The target was dynein light chain from Steinernema.

Target sequence: MARFFESTRNLAGAEIEVKKVHMDSETRRAVTETVAESLHELPRVDFYRELSRRIKSTMDRRFGSPWHCVVGERFACNTSNDGHGYIHLKVGPYLHVIVYKTSPGPPKRTSANDKSKH

Starting nanobody (numbered sequentially along the chain): QVQLVETGGGLVQAGGSLRLSCAASGSTSDIFIMGWFRQAPGKEREFVATISWSSGSTYYADSVKGRFTISRDNGKNMVYLQMHSLKPEDTAIYYCAAGRLEYGGRIEIRAYWGQGTQVTVSS

Backbone model:
């Protein structure tokens, strides 16, 4: 895939439409920045898998786990989320991205939620 | 509303080094990536290197890996391209580019370009 700086027919100049959001502006910007960087940086092969992995990894690192990400063109999705971390983006004409946070589970006897997340 | 100004181009012997600088001004707060592209006479503009603004991740074209290094200066909106082991094939106009997220009714990814700086590598 040509990088978006060089072509209007790739995702360069792509529009990102926010379809639904329950997420503060800092967290939302992190998602949109990650999408934009990925459109430039990721190869075409397995793009959807790699995009979802990068978004989840970035959100877990920056805002604490657990975050979840679904990427695709046609799907239905219902989630239980914590009410403060959900966004649905449409990227260009076909690509949909859903990012959401769930509450951590109850603390385990031998471990707590920690910084070793991915 | 982003202006990019390149400096540091010039004439250099093969095997030599140059450092290009790019200063970004204007509405720079939503720049998410900056980079360098080049265009040799009679050829299409080609990717050289990029650096992601928040993470600092770098990417290089295969033709320049190991010879060129992209870097940035925190808080000053500066991006640099250090070029070593220059070859006649590196002769081109080098353009600074920035990718910016434009927040409005819809969010657009926009590219901004500098005017370019000539790099000439003589054999």
């Amino acid at each position: 895939m040509a990088r978006f700086f060089e072509s209007t027919r790739n995702l360069a100049g792509a529009e990102i439409e926010v379809k639904k959001v329950h997420m503060d502006s800092e967290t939302r910007r992190a998602v949109t920045e990650t999408v934009a960087e990925s459109l430039h940086e990721l190869p075409r092969v397995d793009f959807y898998r790699e995009l979802s992995r990068r978004i989840k990894s970035t959100m877990d690192r920056r805002f604490g786990s657990p975050w979840h990400c679904v990427v695709g063109e046609r799907f239905a999705c219902n989630t239980s989320n914590d009410g403060h971390g959900y966004i649905h983006l449409k990227v260009g004409p076909y690509l949909h991205v859903i990012v959401y946070k769930t509450s951590p589970g109850p603390p385990k006897r031998t471990s707590a939620n920690d910084k070793s997340k991915h | 509303q982003v202006q990019l100004v390149e400096t540091g181009g010039g004439l250099v012997q093969a095997g030599g080094s140059l450092r290009l600088s790019c200063a970004a001004s204007g509405s720079t707060s939503d720049i998410f990536i900056m980079g360098w592209f080049r265009q040799a006479p009679g050829k299409e503009r080609e990717f050289v290197a990029t650096i992601s603004w928040s993470s600092g991740s770098t990417y290089y074209a295969d033709s320049v890996k190991g010879r060129f290094t992209i870097s940035r200066d925190n808080g000053k909106n500066m991006v640099y391209l250090q070029m070593h082991s220059l070859k006649p094939e590196d002769t081109a106009i080098y353009y600074c580019a920035a990718g910016r997220l434009e927040y409005g009714g819809r969010i657009e990814i926009r590219a901004y370009w500098g005017q370019g700086t000539q790099v000439t590598v003589s054999s």

All structures and changes in binding described here were predicted by computation, and none was measured.

The first mutant carried A97F and A111L, and predicted binding was essentially unchanged. Neither CDR3 alanine had been in steady contact with the target. Phe97 now reached target Phe5, and Leu111 lay against target Thr8, Leu11 and Ala12. Possibly offsetting this, binder Ser54 lost its hydrogen bond to target Glu37, and binder Asp30 came near the like charge of target Glu33. The starting design remained the parent sequence.

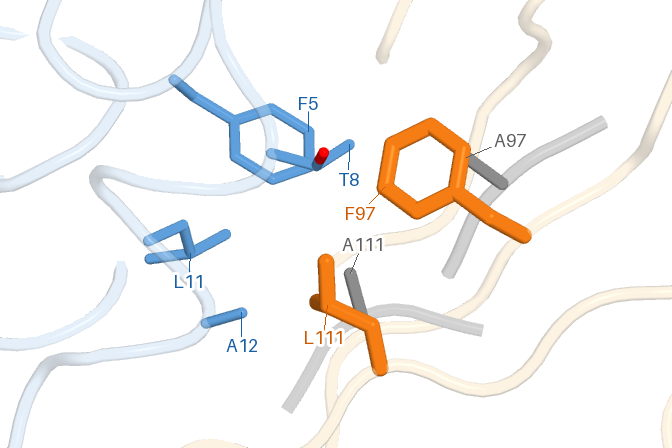
A111L and A97F beside target Phe5, Thr8, Leu11 and Ala12, with old side chains in gray, new ones in orange and target residues in blue. Each close-up shows one of several predicted models, with close polar atoms joined by dashes; the discussion ignores those that don't recur across predictions.

Combining S54R, S55T, Y59I and A111H improved predicted binding. In CDR2, Arg54 replaced serine's hydrogen bond to target Glu37 with a salt bridge, although it sat near the target's positive Arg61 and Arg62. Thr55 made no lasting contact, and Ile59 stayed against target Glu41 without tyrosine's hydrogen bond to target Arg54. His111 hydrogen-bonded to target His40 and the backbone of Ala12, which alanine's methyl group could not do, while binder Thr50 let go of His40. No substitution could be credited alone, and all four entered the parent sequence.

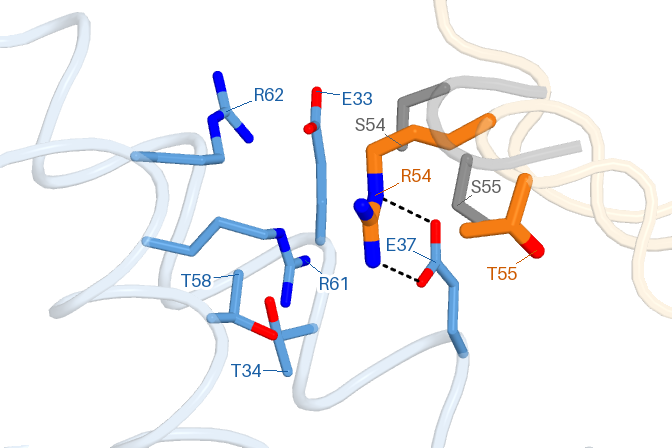
S54R and S55T near target Glu37, Arg61 and Arg62.

With R54K, R106Y, I107F and I109L, predicted binding was greatly reduced. Lys54 still paired with target Glu37, but neutral Tyr106 gave up the salt bridge to target Glu15. In the parent sequence, Ile107 and Ile109 bonded backbone to backbone with Ile16 and Ala14, along a target strand and the loop before it. Here the binder shifted: Leu109 took over Ile16, and Phe107 moved to target Ser25, Arg29 and Thr32, suggesting that CDR3 had slipped out of register.

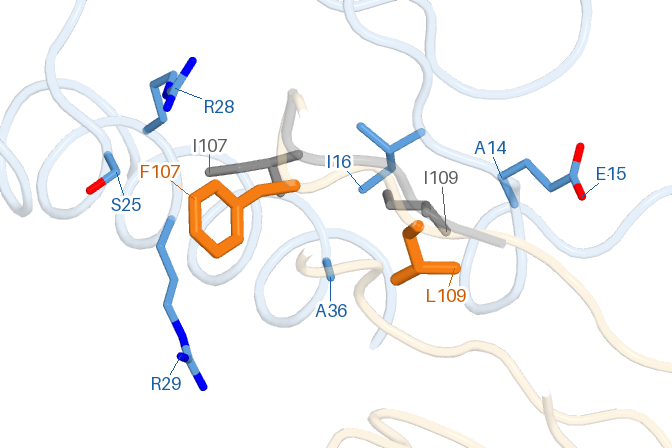
I109L and I107F near target Ala14, Ile16, Ser25 and Arg29, with the old binder overlaid on the new pose.

The CDR3 pair Y103N and I107V sharply reduced predicted binding, and the mutant could not be placed reliably on the target. Tyr103 had rested against Arg29 and hydrogen-bonded to Thr32 on a target helix, while Ile107 had covered target Ile16. Both replacements were smaller and may have fallen short of those partners.

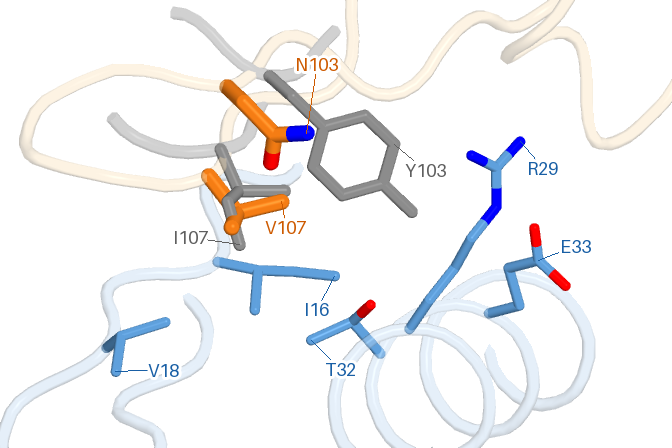
I107V and Y103N with target Ile16, Arg29 and Thr32.

Predicted binding was also much reduced by F32M and I33V in CDR1, and the binding mode became uncertain. Phe32 had spanned Ala36, Glu37 and His40 on the same target helix, with Ile33 also touching His40. A flexible methionine and a shorter valine perhaps covered this surface less well, despite being hydrophobic.

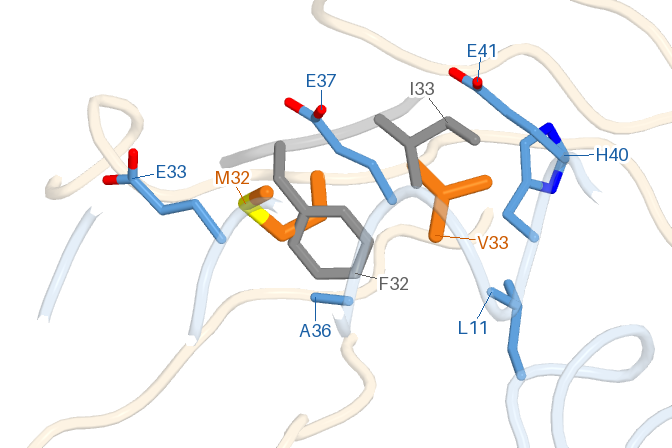
F32M and I33V with target Ala36, Glu37 and His40.

The mutant with R54N and I107W showed greatly reduced predicted binding. Asn54 lost the salt bridge to target Glu37 but hydrogen-bonded to that residue and to target Arg62. Trp107 kept its backbone bond and packing with target Ile16. However, binder Ile109 came off Ile16, and binder Tyr103 left target Arg29 and Thr32, so the bulky indole may have displaced neighbouring parts of CDR3.

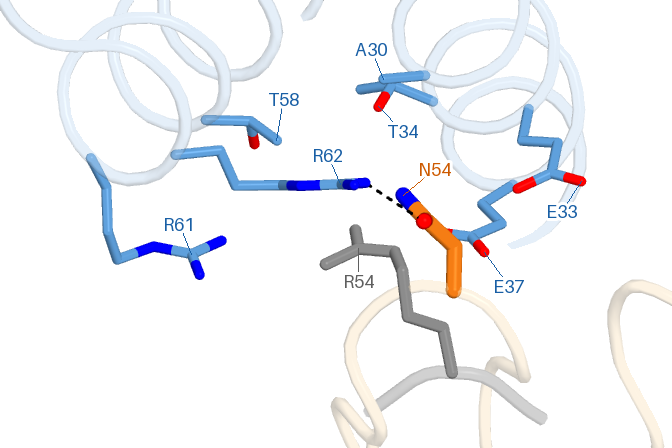
R54N among target Glu33, Glu37 and Arg62.

Together, F32V, I33T, A97V and R106L reduced predicted binding severely, leaving no dependable model of the complex. Val32 and Thr33 offered less nonpolar surface to the helix around target His40, and Leu106 could not replace arginine's salt bridge to target Glu15. Ala97 had made no steady contact to lose.

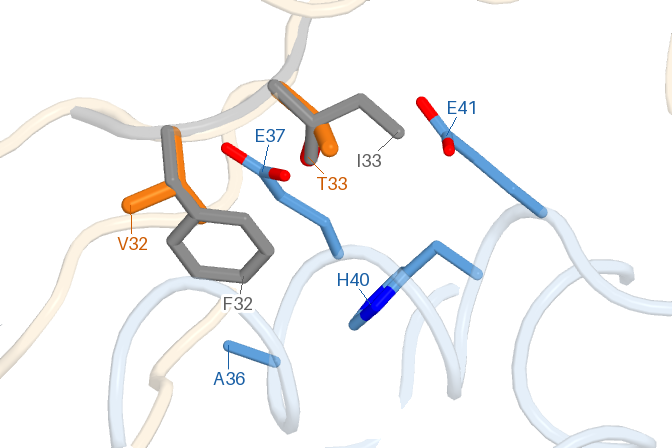
F32V and I33T near target Ala36, Glu37 and His40, with the mutant overlaid on the parent's pose.

A large reduction in predicted binding followed D30Y, F32L, I59V and Y103H. The mutant's position on the target was unresolved, so only the old contacts offered clues. Tyr30 removed the charge that had paired with target Arg29, and the other substitutions shrank side chains that had rested on target Arg29, Ala36 and Glu41.

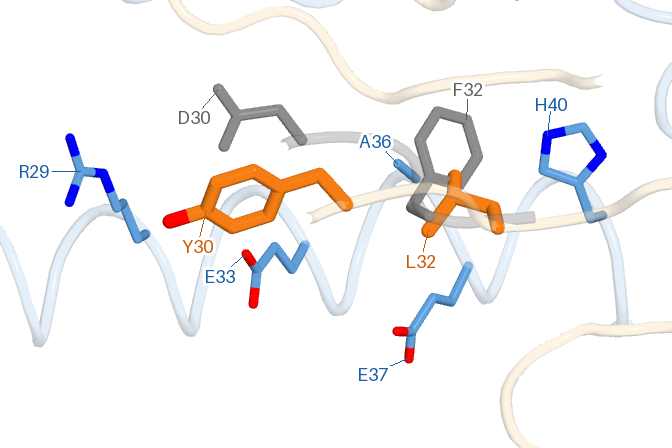
F32L and D30Y with target Arg29, Ala36, Glu37 and His40.

For F32Y, S52D, R54M and Y103H, predicted binding was again greatly reduced, and no reliable complex emerged. Met54 removed the positive partner of target Glu37, while Asp52 put a negative charge near Glu37 and Glu41, a likely source of repulsion. The effects of the extra hydroxyl on Tyr32 and the smaller ring of His103 could not be separated from this.

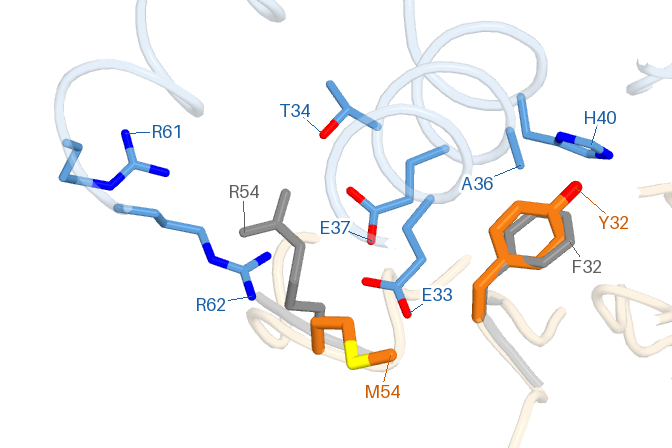
R54M and F32Y near target Glu37, His40 and Arg62, with the mutant superimposed on the parent's pose.

Introducing F32I and L101R reduced predicted binding, and the binder adopted a different pose. Ile32 only grazed target Ala36, where phenylalanine had reached across to His40. Leu101 had lain on target Glu33 and Ala36. Arg101 instead formed a salt bridge with Glu33 and a hydrogen bond with Thr32, but approached the positive target Arg29. The new polar contacts apparently did not make up for the lost packing.

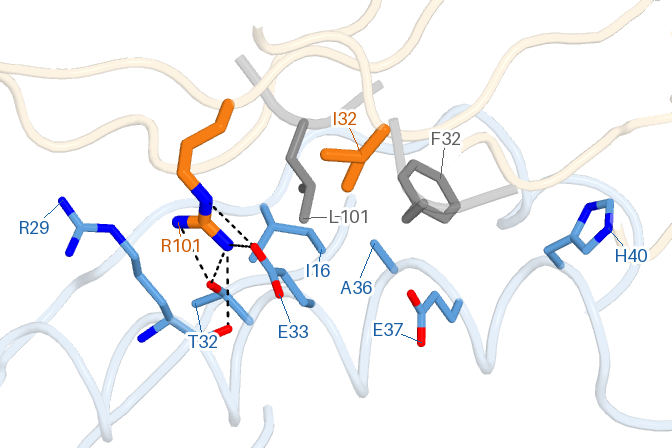
L101R and F32I with target Arg29, Thr32, Glu33 and Ala36.

Predicted binding was heavily reduced in the mutant carrying R54K, S57I, I107P and I109F. Proline has no backbone NH to donate, and Pro107 lost the backbone bond to target Ile16. As the binder shifted, Phe109 bonded to Ile16 in place of Ala14, again suggesting a slip in register. Lys54 switched from target Glu37 to Glu33, and Ile57 found no steady partner.

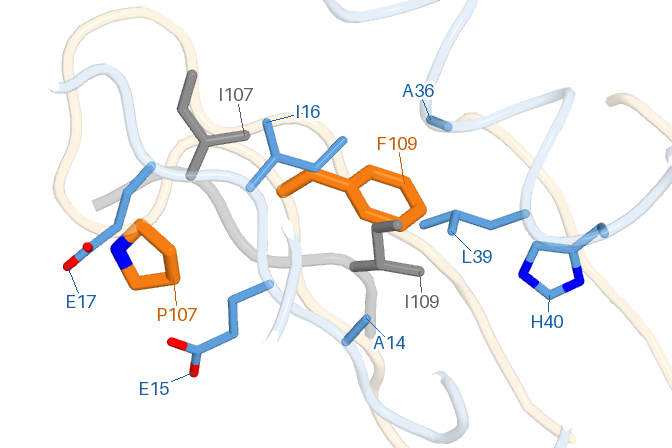
I109F and I107P with target Ala14, Glu15, Ile16 and Ala36.

The substitutions R54S and E108H gave improved predicted binding. The restored Ser54 hydrogen-bonded to target Glu37 through both backbone and side chain, without bringing a positive charge near target Arg61 and Arg62. His108 lay against target Glu15 as glutamate had, but without the negative charge. Relief of repulsion at either site could explain the gain. This mutant became the parent sequence.

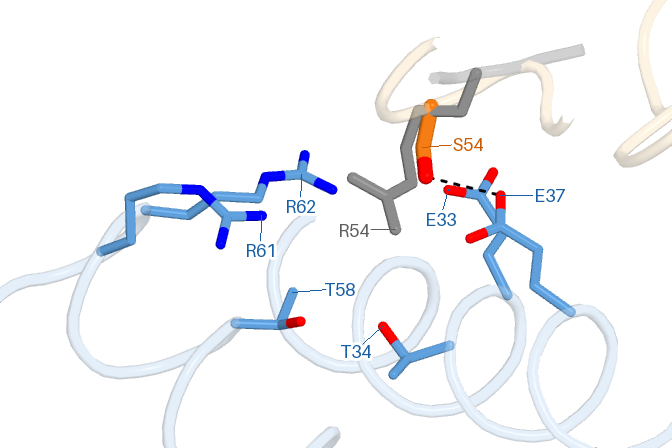
R54S near target Glu37, Arg61 and Arg62.

When F32E and L101Q were introduced, predicted binding was drastically reduced and the docking became unreliable. Both had been hydrophobic side chains meeting at target Ala36. Their polar replacements probably suited that patch poorly, and Glu32 would also have faced the like charge of target Glu37.

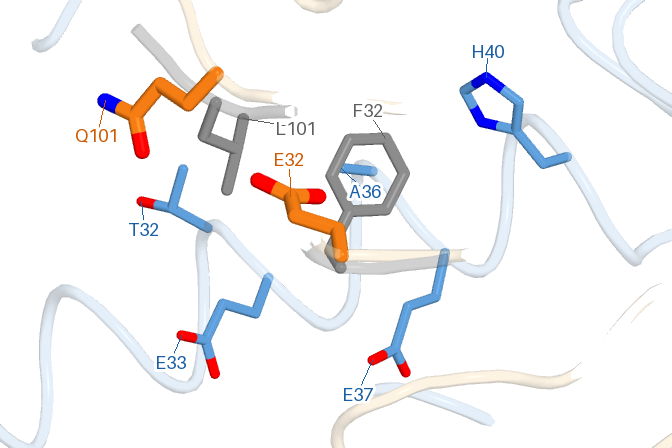
F32E and L101Q near target Glu33, Ala36 and Glu37, with the mutant overlaid on the parent's pose.

S52L with L101V reduced predicted binding. Leu52 extended serine's contact with target Glu37 to Glu41, but the shorter Val101 lost target Glu33 and scarcely reached Ala36. Binder Trp113 also left target Phe5. Extra hydrocarbon against acidic residues was probably a poor exchange for these contacts.

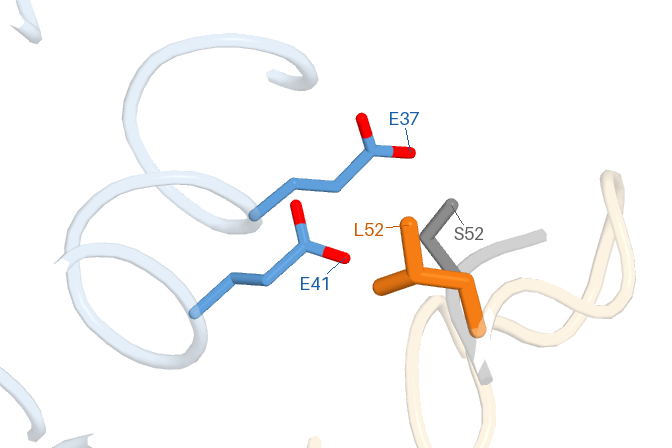
S52L beside target Glu37 and Glu41.

The mutant bearing I107A and I109T had much reduced predicted binding and no trustworthy placement. Both residues could in principle still form backbone hydrogen bonds. The loss therefore pointed to the isoleucine side chains, which had covered target Ile16, Ala36 and His40.

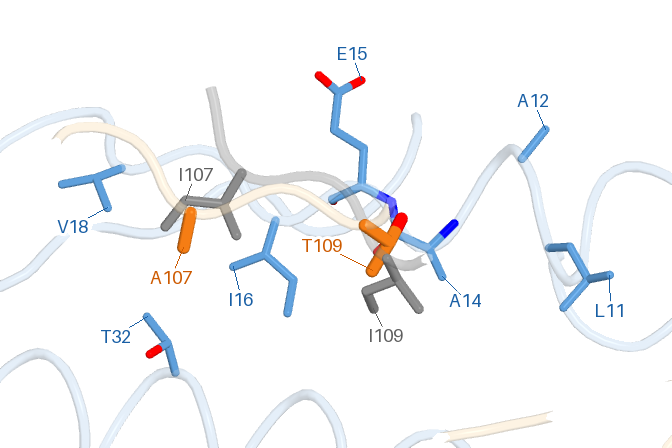
I109T and I107A near target Ala14, Glu15 and Ile16.

Changing CDR3 with R106G, I107P, I109L and H111F greatly reduced predicted binding, and the complex could not be modelled with confidence. Gly106 removed the side chain that had formed salt bridges with target Glu15 and Glu17, Pro107 threatened the backbone pairing, and Leu109 altered the shape facing target Ala36. Phe111 lacked histidine's means of hydrogen-bonding to target His40.

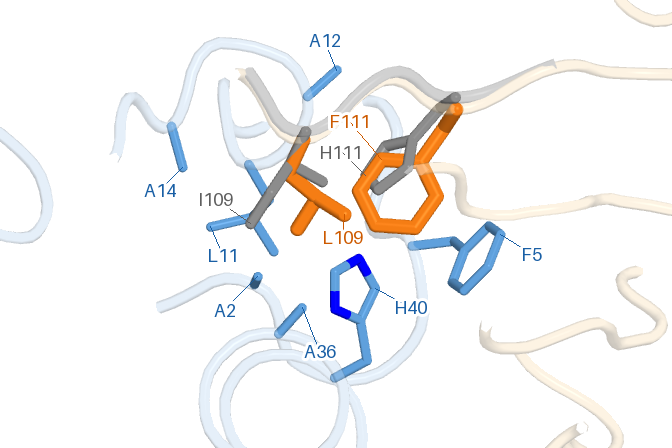
I109L and H111F near target Phe5, Ala12, Ala36 and His40, with the mutant superimposed on the parent's pose.

Predicted binding was reduced by I59Y and H108Y. Tyr59 kept the contact with target Glu41 but not isoleucine's packing against target Phe4, which may have contributed. Tyr108 lay on target Glu15 much as histidine had, so the contacts revealed little about its role. The parent sequence was retained.

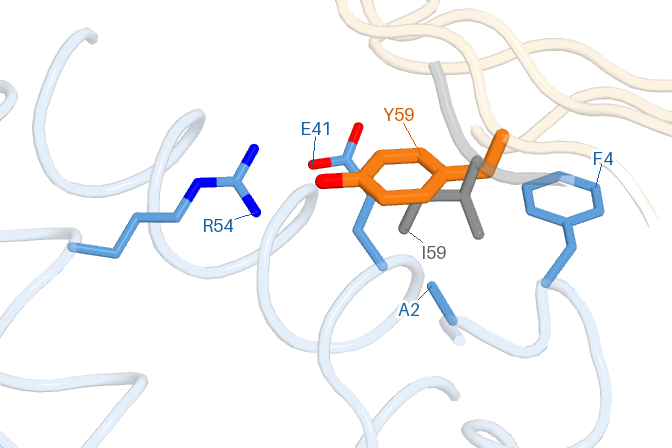
I59Y with target Phe4, Glu41 and Arg54.

The best design was the R54S and E108H mutant, which differed from the start by S55T, Y59I, E108H and A111H. Its interface was modelled with confidence, and its predicted binding was greatly improved over the starting nanobody.

Final sequence: QVQLVETGGGLVQAGGSLRLSCAASGSTSDIFIMGWFRQAPGKEREFVATISWSTGSTIYADSVKGRFTISRDNGKNMVYLQMHSLKPEDTAIYYCAAGRLEYGGRIHIRHYWGQGTQVTVSS

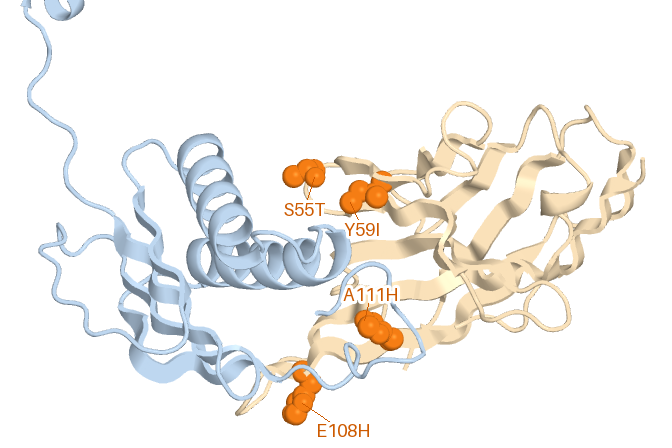
The whole final complex, with the target in pale blue, the binder in pale orange and side chains that differ from the start as orange spheres.

Although substitutions were always tested in groups, the predictions favored a consistent pattern. The target helix from Arg29 to Glu41 was best covered by binder Phe32, Ile33, Leu101 and Tyr103, with a small hydrogen-bonding Ser54 at target Glu37. Target Ala14 to Glu17 called for backbone pairing with Ile107 and Ile109, a positive Arg106, and histidine rather than glutamate at 108. Binder His111 linked target Ala12 and His40, while Ile59 and the framework residues Phe37, Phe47 and Trp113 covered target Phe4 and Phe5. The predictions argued against replacing Phe32, shortening Leu101 or making it polar, resizing Ile107 or using proline there, and placing acidic side chains beside the target's glutamates.